# Mutating a helical minibinder against a DUF721 protein

The target is a DUF721 domain-containing protein from Anaplasmataceae. Its site is a largely helical surface, bordered by the N-terminal loop and a short stretch of strand. The binder is a 67-residue minibinder that lays two helices against it.

Target sequence: MSRFVTKHGYKSVNSVVESFVLKHCNLWSISKIEVRLFLNWRSIVGSTIADMASPDRVVFTGNNSGALCLQVKNGGYAMFLQYAIPGMIEKISVYFGFKAIHSIKIRQ

Starting binder sequence: SMEEKKRVVSFKLGIFSRDLKELIKDVRKKIDTVGDPELAERLTEALIENIGISIHMFGKIIKRALQ

The two are predicted to dock like this:
Amino acid sequence: MSRFVTKHGYKSVNSVVESFVLKHCNLWSISKIEVRLFLNWRSIVGSTIADMASPDRVVFTGNNSGALCLQVKNGGYAMFLQYAIPGMIEKISVYFGFKAIHSIKIRQ
Amino acid sequence: SMEEKKRVVSFKLGIFSRDLKELIKDVRKKIDTVGDPELAERLTEALIENIGISIHMFGKIIKRALQ
């Protein structure tokens, strides 16, 4: 547990909280994909995008893939974020190791 | 029914609250073993931030469940 004293201390705390939330997935009927995406949003998409938008929810279809709804923090970012969608989907896919999110909808 | 939905959410919140209190106690105890006060402060800030994100996410889930 002294591992919290290393430069990886913040990530160890993130991992402990993530494990706790994932333990509750069945009780709350939430997707593990949604949990990991929300808790790691900034590290997945980068600070620039994370400062502009936050994930609101993921809607899963019968094809076992999700549509991500993003909440825009400022209406002026909407056009930029629209053009950034392919890049965001790619970064999310790299994080999960498969195409967990196939489309993104930008919400005001 | 709405009354049954509220009872289910209340039960799940009780389990979540109990487990969250135990998590906070466990992590704080480990942070207290850190000899570096600046690192201990940064770890505490990280804990608060991650719990806040988790609570916000569960707030959205609860709102969906009560609709």

All structures and effects on binding here are computed from a model of the interface, and none is measured.

At the start, binder helix 1 runs along target F20, H24, L27 and W28. Helix 2 passes target V13 and N14, crosses target V35, F38 and L39, and ends near target W28, I30 and D56. Each mutant is made from the best design so far and compared with it. Target residues are labelled as such, and all others belong to the binder.

## Helix 2, from target S2 to target W28

Introduce A to E at position 46 and what you get is a large improvement in predicted binding. On helix 2, A46 rests against target Y10 and V13. Glutamate keeps the contact with target V13 and reaches target S2, hydrogen bonding to both its side chain and its backbone. A longer side chain ending in hydrogen bond acceptors probably suits this polar edge of the site. E46 is carried forward.

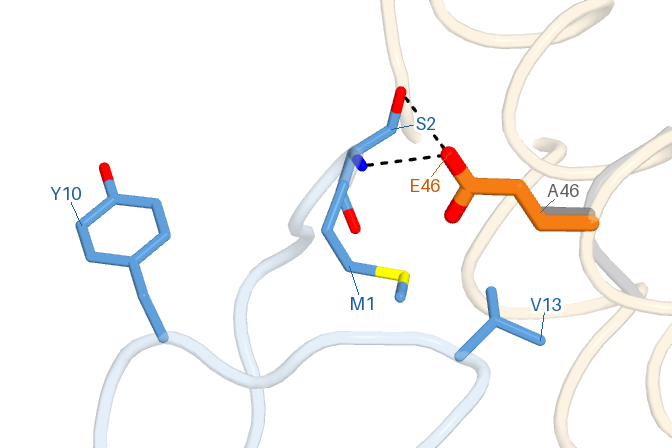
A to E at position 46, with the old side chain in gray, the new one in orange, and target M1, S2, Y10 and V13 in blue. These views use one predicted model apiece and draw its polar contacts as dashes; the text counts only contacts that most of the models share.

The mutant with M to V at position 57 is predicted to underperform the best design so far. M57 lies against target V35 and F38, whereas valine meets target F38 and L39. A salt bridge from R64 to target E34 appears but does not make up the difference. The short, branched side chain may lack the reach this hydrophobic patch needs, and M57 stays.

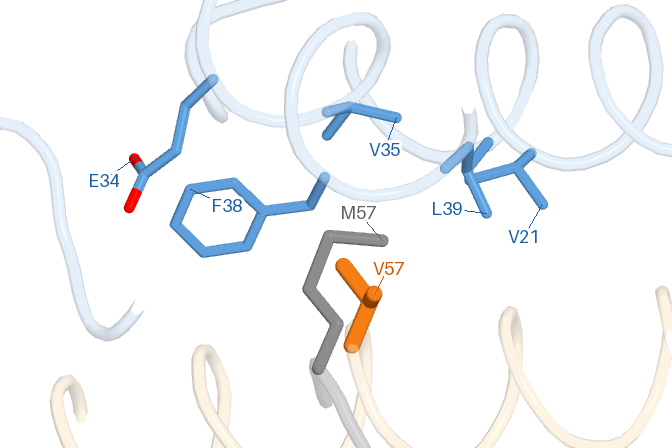
M to V at position 57, beside target V35, F38 and L39.

M to I at position 57, within the same patch, disfavors binding in the model. Like valine, isoleucine exchanges target V35 for target L39. R64 again pairs with target E34, and F58 picks up target H24. Both replacements branch close to the backbone, which suggests that methionine's long, flexible shape matters beyond its hydrophobicity. The mutation is dropped.

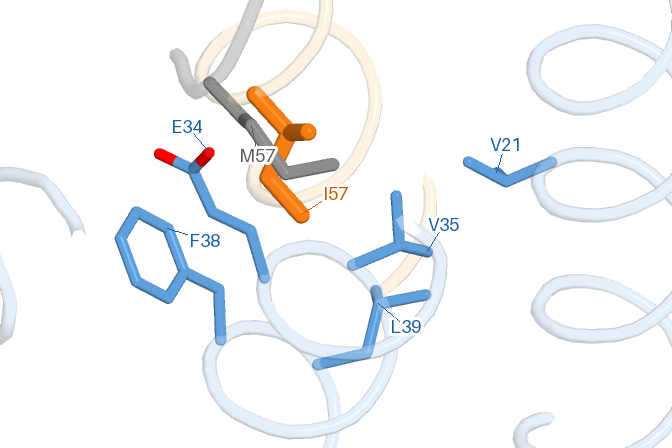
M to I at position 57, beside target V35, F38 and L39.

If you change F to Y at position 58, predicted binding goes down sharply. F58 sits among target V21, W28 and I30. With tyrosine the binder cannot be placed reliably, so there are no new contacts to read. One plausible cause is that the added hydroxyl crowds a nonpolar recess and finds no hydrogen bond partner there. Tyrosine is not kept.

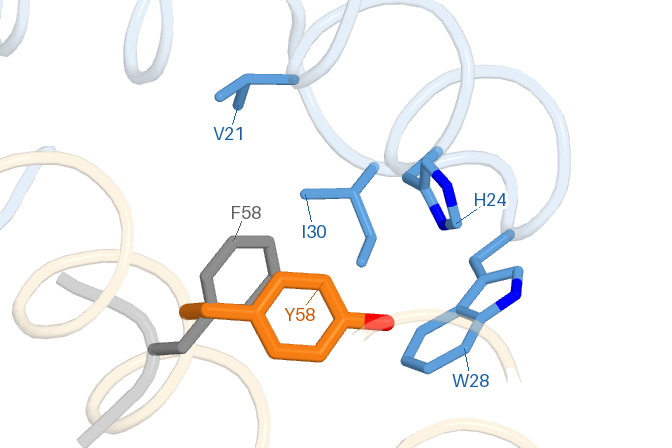
F to Y at position 58, with target V21, H24, W28 and I30.

Computed for K to E at position 63: essentially unaltered binding. Neither side chain makes a lasting contact with the target from this spot on helix 2, which probably explains why reversing the charge matters so little. Elsewhere, R64 gains the salt bridge to target E34 and F58 loses touch with target I30. K63 stays.

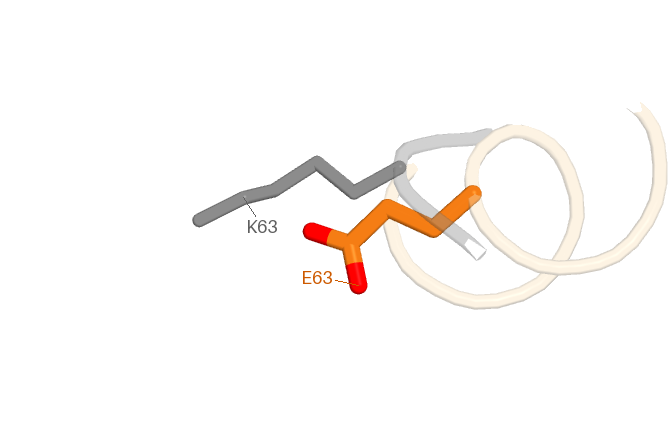
K to E at position 63, with no target residue near enough to be drawn.

Introduce F to I at position 58 and the model returns an improvement in binding. Of the ring's partners, target V21, W28 and I30, isoleucine retains only the tryptophan. Its neighbors gain, however: M57 now reaches target L39, and I61 meets target W28. A smaller nonpolar residue may let helix 2 settle more comfortably, which would also fit the result with the larger tyrosine. I58 joins E46 in the best design so far.

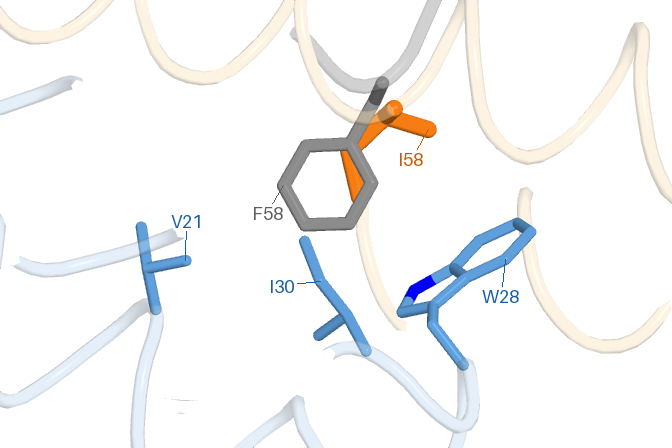
F to I at position 58, with target V21, W28 and I30.

## Nonpolar surfaces at target L27, W28, F38 and L39

With L to I at position 13, predicted binding parallels that of the best design so far. This helix 1 residue touches target W28 before and after the mutation. The two side chains match in size and hydrophobicity, and the contact seems indifferent to where they branch. L13 is retained.

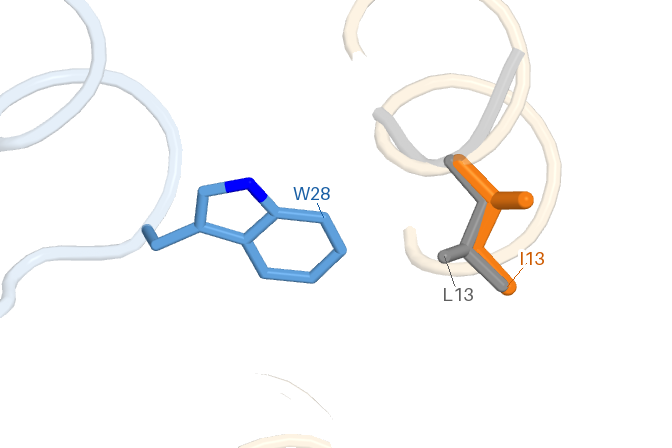
L to I at position 13, next to target W28.

I to F at position 53, on the binding face of helix 2, strongly disfavors predicted binding. In the best design so far, I53 nestles against target F38 and L39. The phenylalanine mutant gives no dependable arrangement of the complex. Since both residues are hydrophobic, the likely trouble is the size and rigidity of the ring. I53 stays.

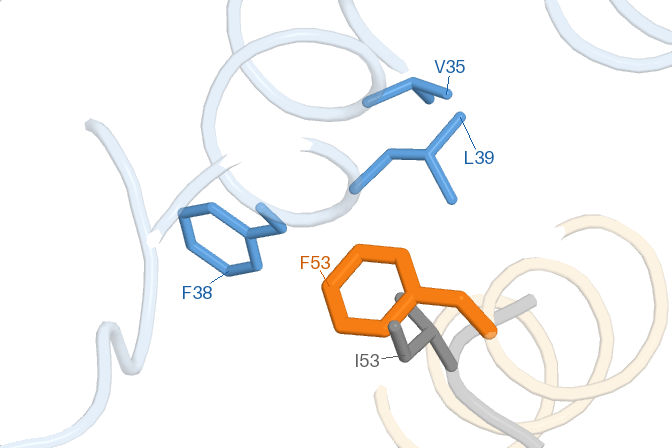
I to F at position 53, with target V35, F38 and L39.

If you change K to I at position 12, modelled binding falls steeply. From helix 1, K12 lies along target L27 and W28 and hydrogen bonds to the backbone of target L27. Lysine offers both a nonpolar stem and a polar tip, while isoleucine is shorter and has no side-chain donor. That may account for the loss, though the mutant's placement is too uncertain to show it. K12 is kept.

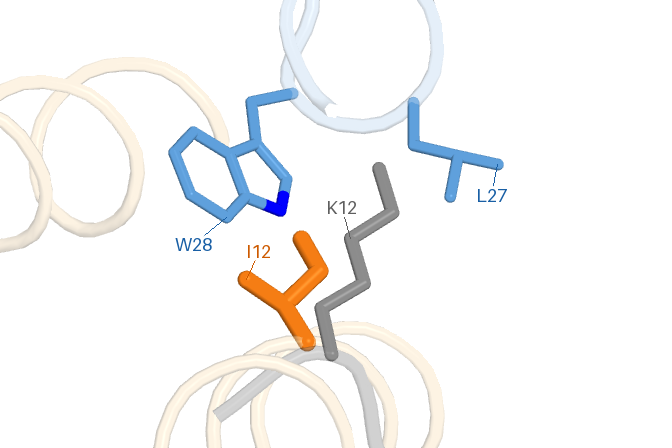
K to I at position 12, with target L27 and W28.

Computed for I to P at position 15: much weaker binding. I15 leans on target L27, and with proline the model finds no convincing way to seat the binder. Proline lacks the backbone NH that a helix needs, so it probably distorts helix 1 and disturbs the neighboring contacts as well. The mutation is dropped.

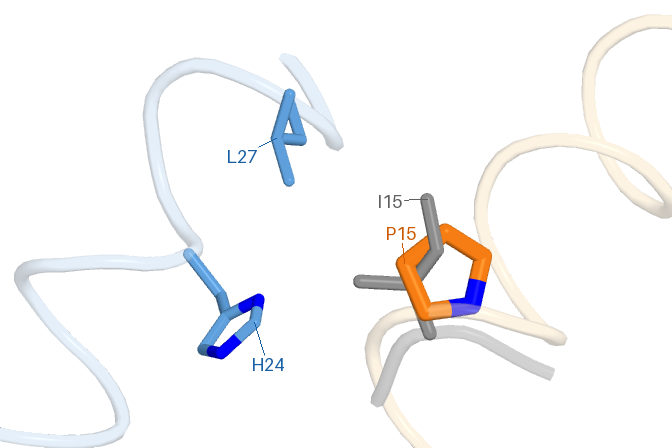
I to P at position 15, with target H24 and L27.

## The middle of helix 2

Introduce N to L at position 50 and the expected result is a decline in binding. N50 hydrogen bonds to target N14 and touches target V17. Leucine spreads over target V13, N14, V17 and L39 but cannot make that bond, and E46 loses part of its hold on target S2. The broader nonpolar contact apparently does not repay the lost polar interactions. N50 stays.

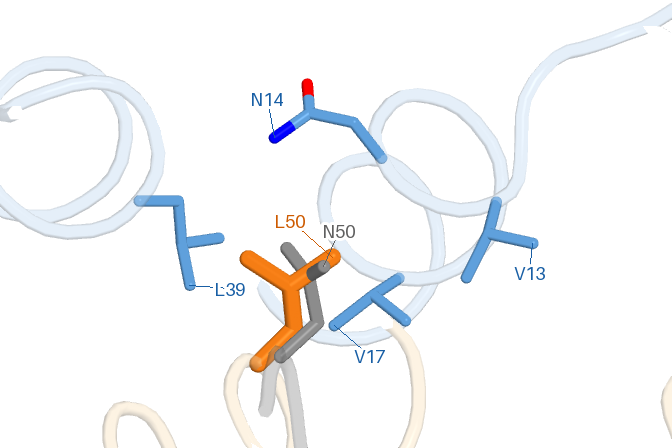
N to L at position 50, with target V13, N14, V17 and L39.

The mutant with M to I at position 57, now made with I58 in place, is predicted to bind less well than the best design so far. In this background methionine spans target I30, V35, F38 and L39, while isoleucine reaches only target F38. The preference for a long, flexible side chain seems to survive the change next door, and M57 remains.

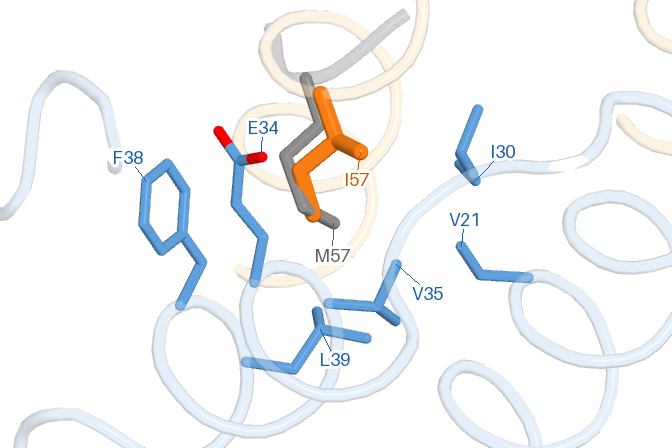
M to I at position 57, among target I30, V35, F38 and L39.

## The rings of target F20, H24 and W28

F to L at position 16, on the binding face of helix 1, weighs heavily against binding in the model. F16 sits among the rings of target F20, H24 and W28. Leucine loses the histidine, while V27 parts from target F4 and M57 from target L39. A broad aromatic side chain probably bridges this cluster in a way that leucine cannot. F16 is retained.

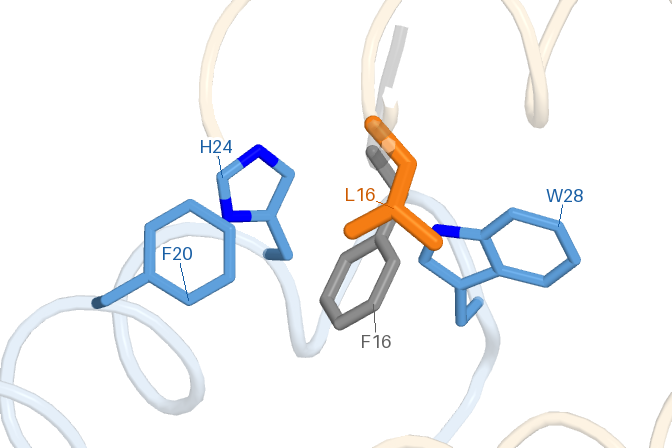
F to L at position 16, with target F20, H24 and W28.

If you change I to K at position 62, predicted binding drops a long way. Near the end of helix 2, I62 rests on target W28, whereas lysine finds no stable partner. M57 also loses target L39, and E46 gives up its close fit against target S2 while bonding to the backbone of target N14. A charged side chain is presumably poor cover for the tryptophan. I62 stays.

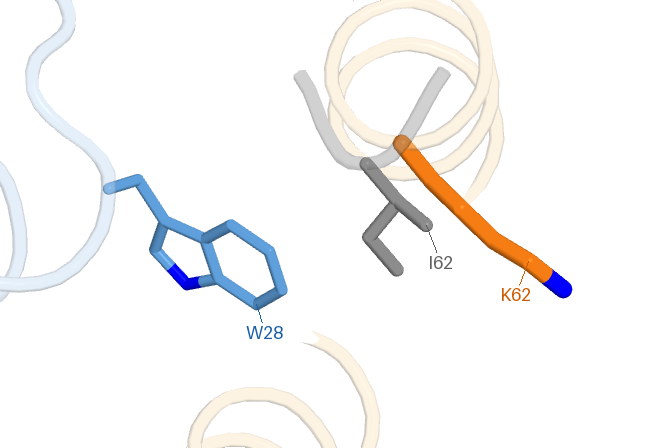
I to K at position 62, next to target W28.

## Helix 2, between target D56 and target N14

Computed for K to N at position 60: tighter binding. K60 forms a salt bridge with target D56 and hydrogen bonds to the backbone of target P55 and D56. Asparagine keeps only the backbone bond to target D56, but the binder's H56 now bonds to both the backbone and the side chain of that aspartate. The shorter residue may give the histidine room to approach the strand. Farther away, V27 loses target F4 and E46 loosens on target S2. N60 is carried forward with E46 and I58.

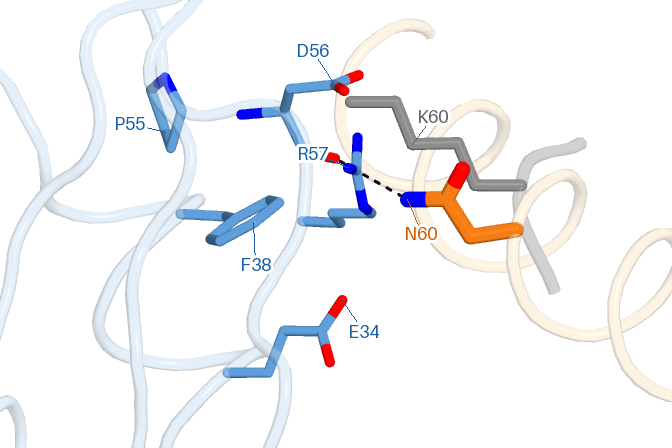
K to N at position 60, with target P55, D56 and R57.

Introduce N to W at position 50 and what you get is a large decline in predicted binding. N50 bonds to target N14 and touches target V17 and L39. Tryptophan loses the bond and meets target F4, F20, V21 and L39 as the binder shifts. D19 gains a salt bridge to target K23 and L23 reaches target V16, but F16 leaves target W28, K30 leaves target T6, and E46 leaves target V13. The bulky ring seems to pry the binder out of register. N50 is kept.

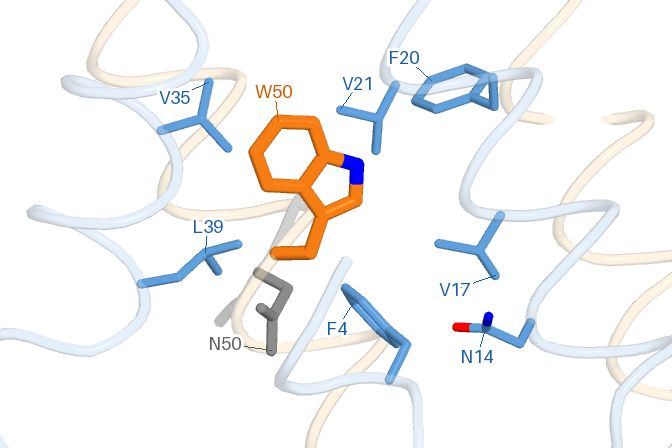
N to W at position 50, with target F4, N14, V17, F20, V21 and L39.

The mutant with I to A at position 61 is predicted to outperform the best design so far. Alanine touches target W28 and I30 just as isoleucine does, and R64 gains a hydrogen bond to the backbone of target S29. A methyl group appears to be enough here, and trimming the side chain may let the helix end approach the target loop. A61 is carried forward.

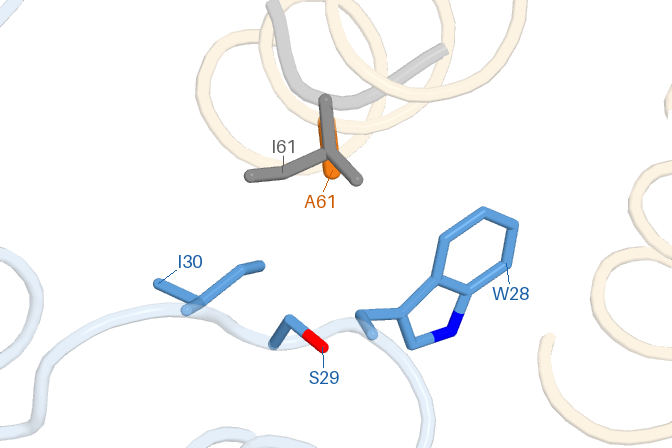
I to A at position 61, with target W28, S29 and I30.

I to N at position 53, in the middle of the interface, strongly disfavors computed binding. Isoleucine contacts target F38 and L39, but asparagine keeps only the leucine, and the binder moves. Helix 1 gains contacts with target K23, H24 and W28, while E46 and L47 lose target V13 and N50 loses its bond to target N14. A polar amide against this hydrophobic patch probably unseats helix 2. I53 stays.

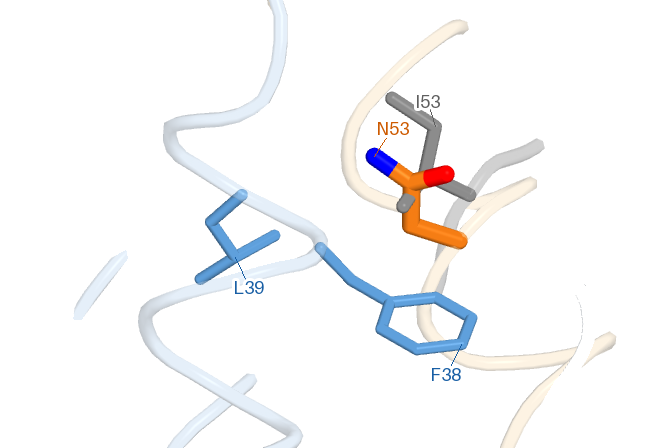
I to N at position 53, with target F38 and L39.

## The whole interface

The best design overall carries A to E at position 46, F to I at position 58, K to N at position 60 and I to A at position 61. Its predicted binding is far better than that of the starting design, and its interface is modelled with confidence.

Final binder sequence: SMEEKKRVVSFKLGIFSRDLKELIKDVRKKIDTVGDPELAERLTEELIENIGISIHMIGNAIKRALQ

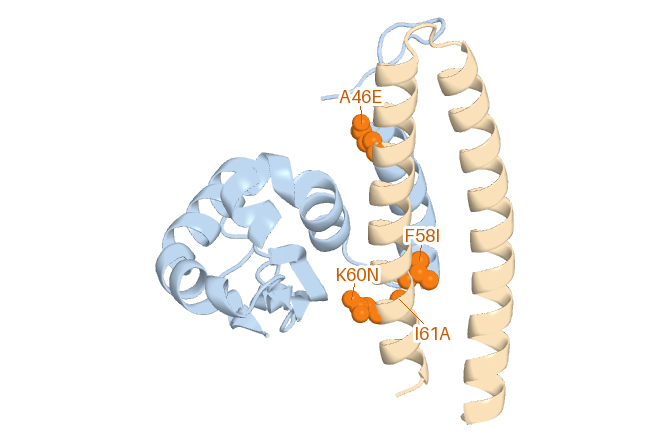
The final complex, with the target in pale blue, the binder in pale orange, and the side chains that differ from the start as orange spheres.

The predictions favor a binder that surrounds target W28 with nonpolar surface of the appropriate size. On helix 1 that means an aromatic F16, leucine or isoleucine at position 13, and K12 with its bond to the backbone of target L27. On helix 2 it means a hydrophobic I62, with isoleucine preferred to a ring at position 58 and alanine to isoleucine at position 61. The patch around target F38 and L39 is best served by an aliphatic I53 and a long, flexible M57.

Around this core, the predictions favor polar side chains that make hydrogen bonds: E46 to target S2, N50 to target N14, and H56 and N60 to target D56. Position 63 tolerates either charge. They disfavor proline within helix 1, isoleucine at position 12, leucine at position 16, nonpolar replacements at position 50, a ring or an amide at position 53, valine or isoleucine at position 57, tyrosine at position 58 and lysine at position 62. For predicted binding to this target, how many residues a side chain touches appears to matter less than whether it fits and lets its neighbors make their own contacts.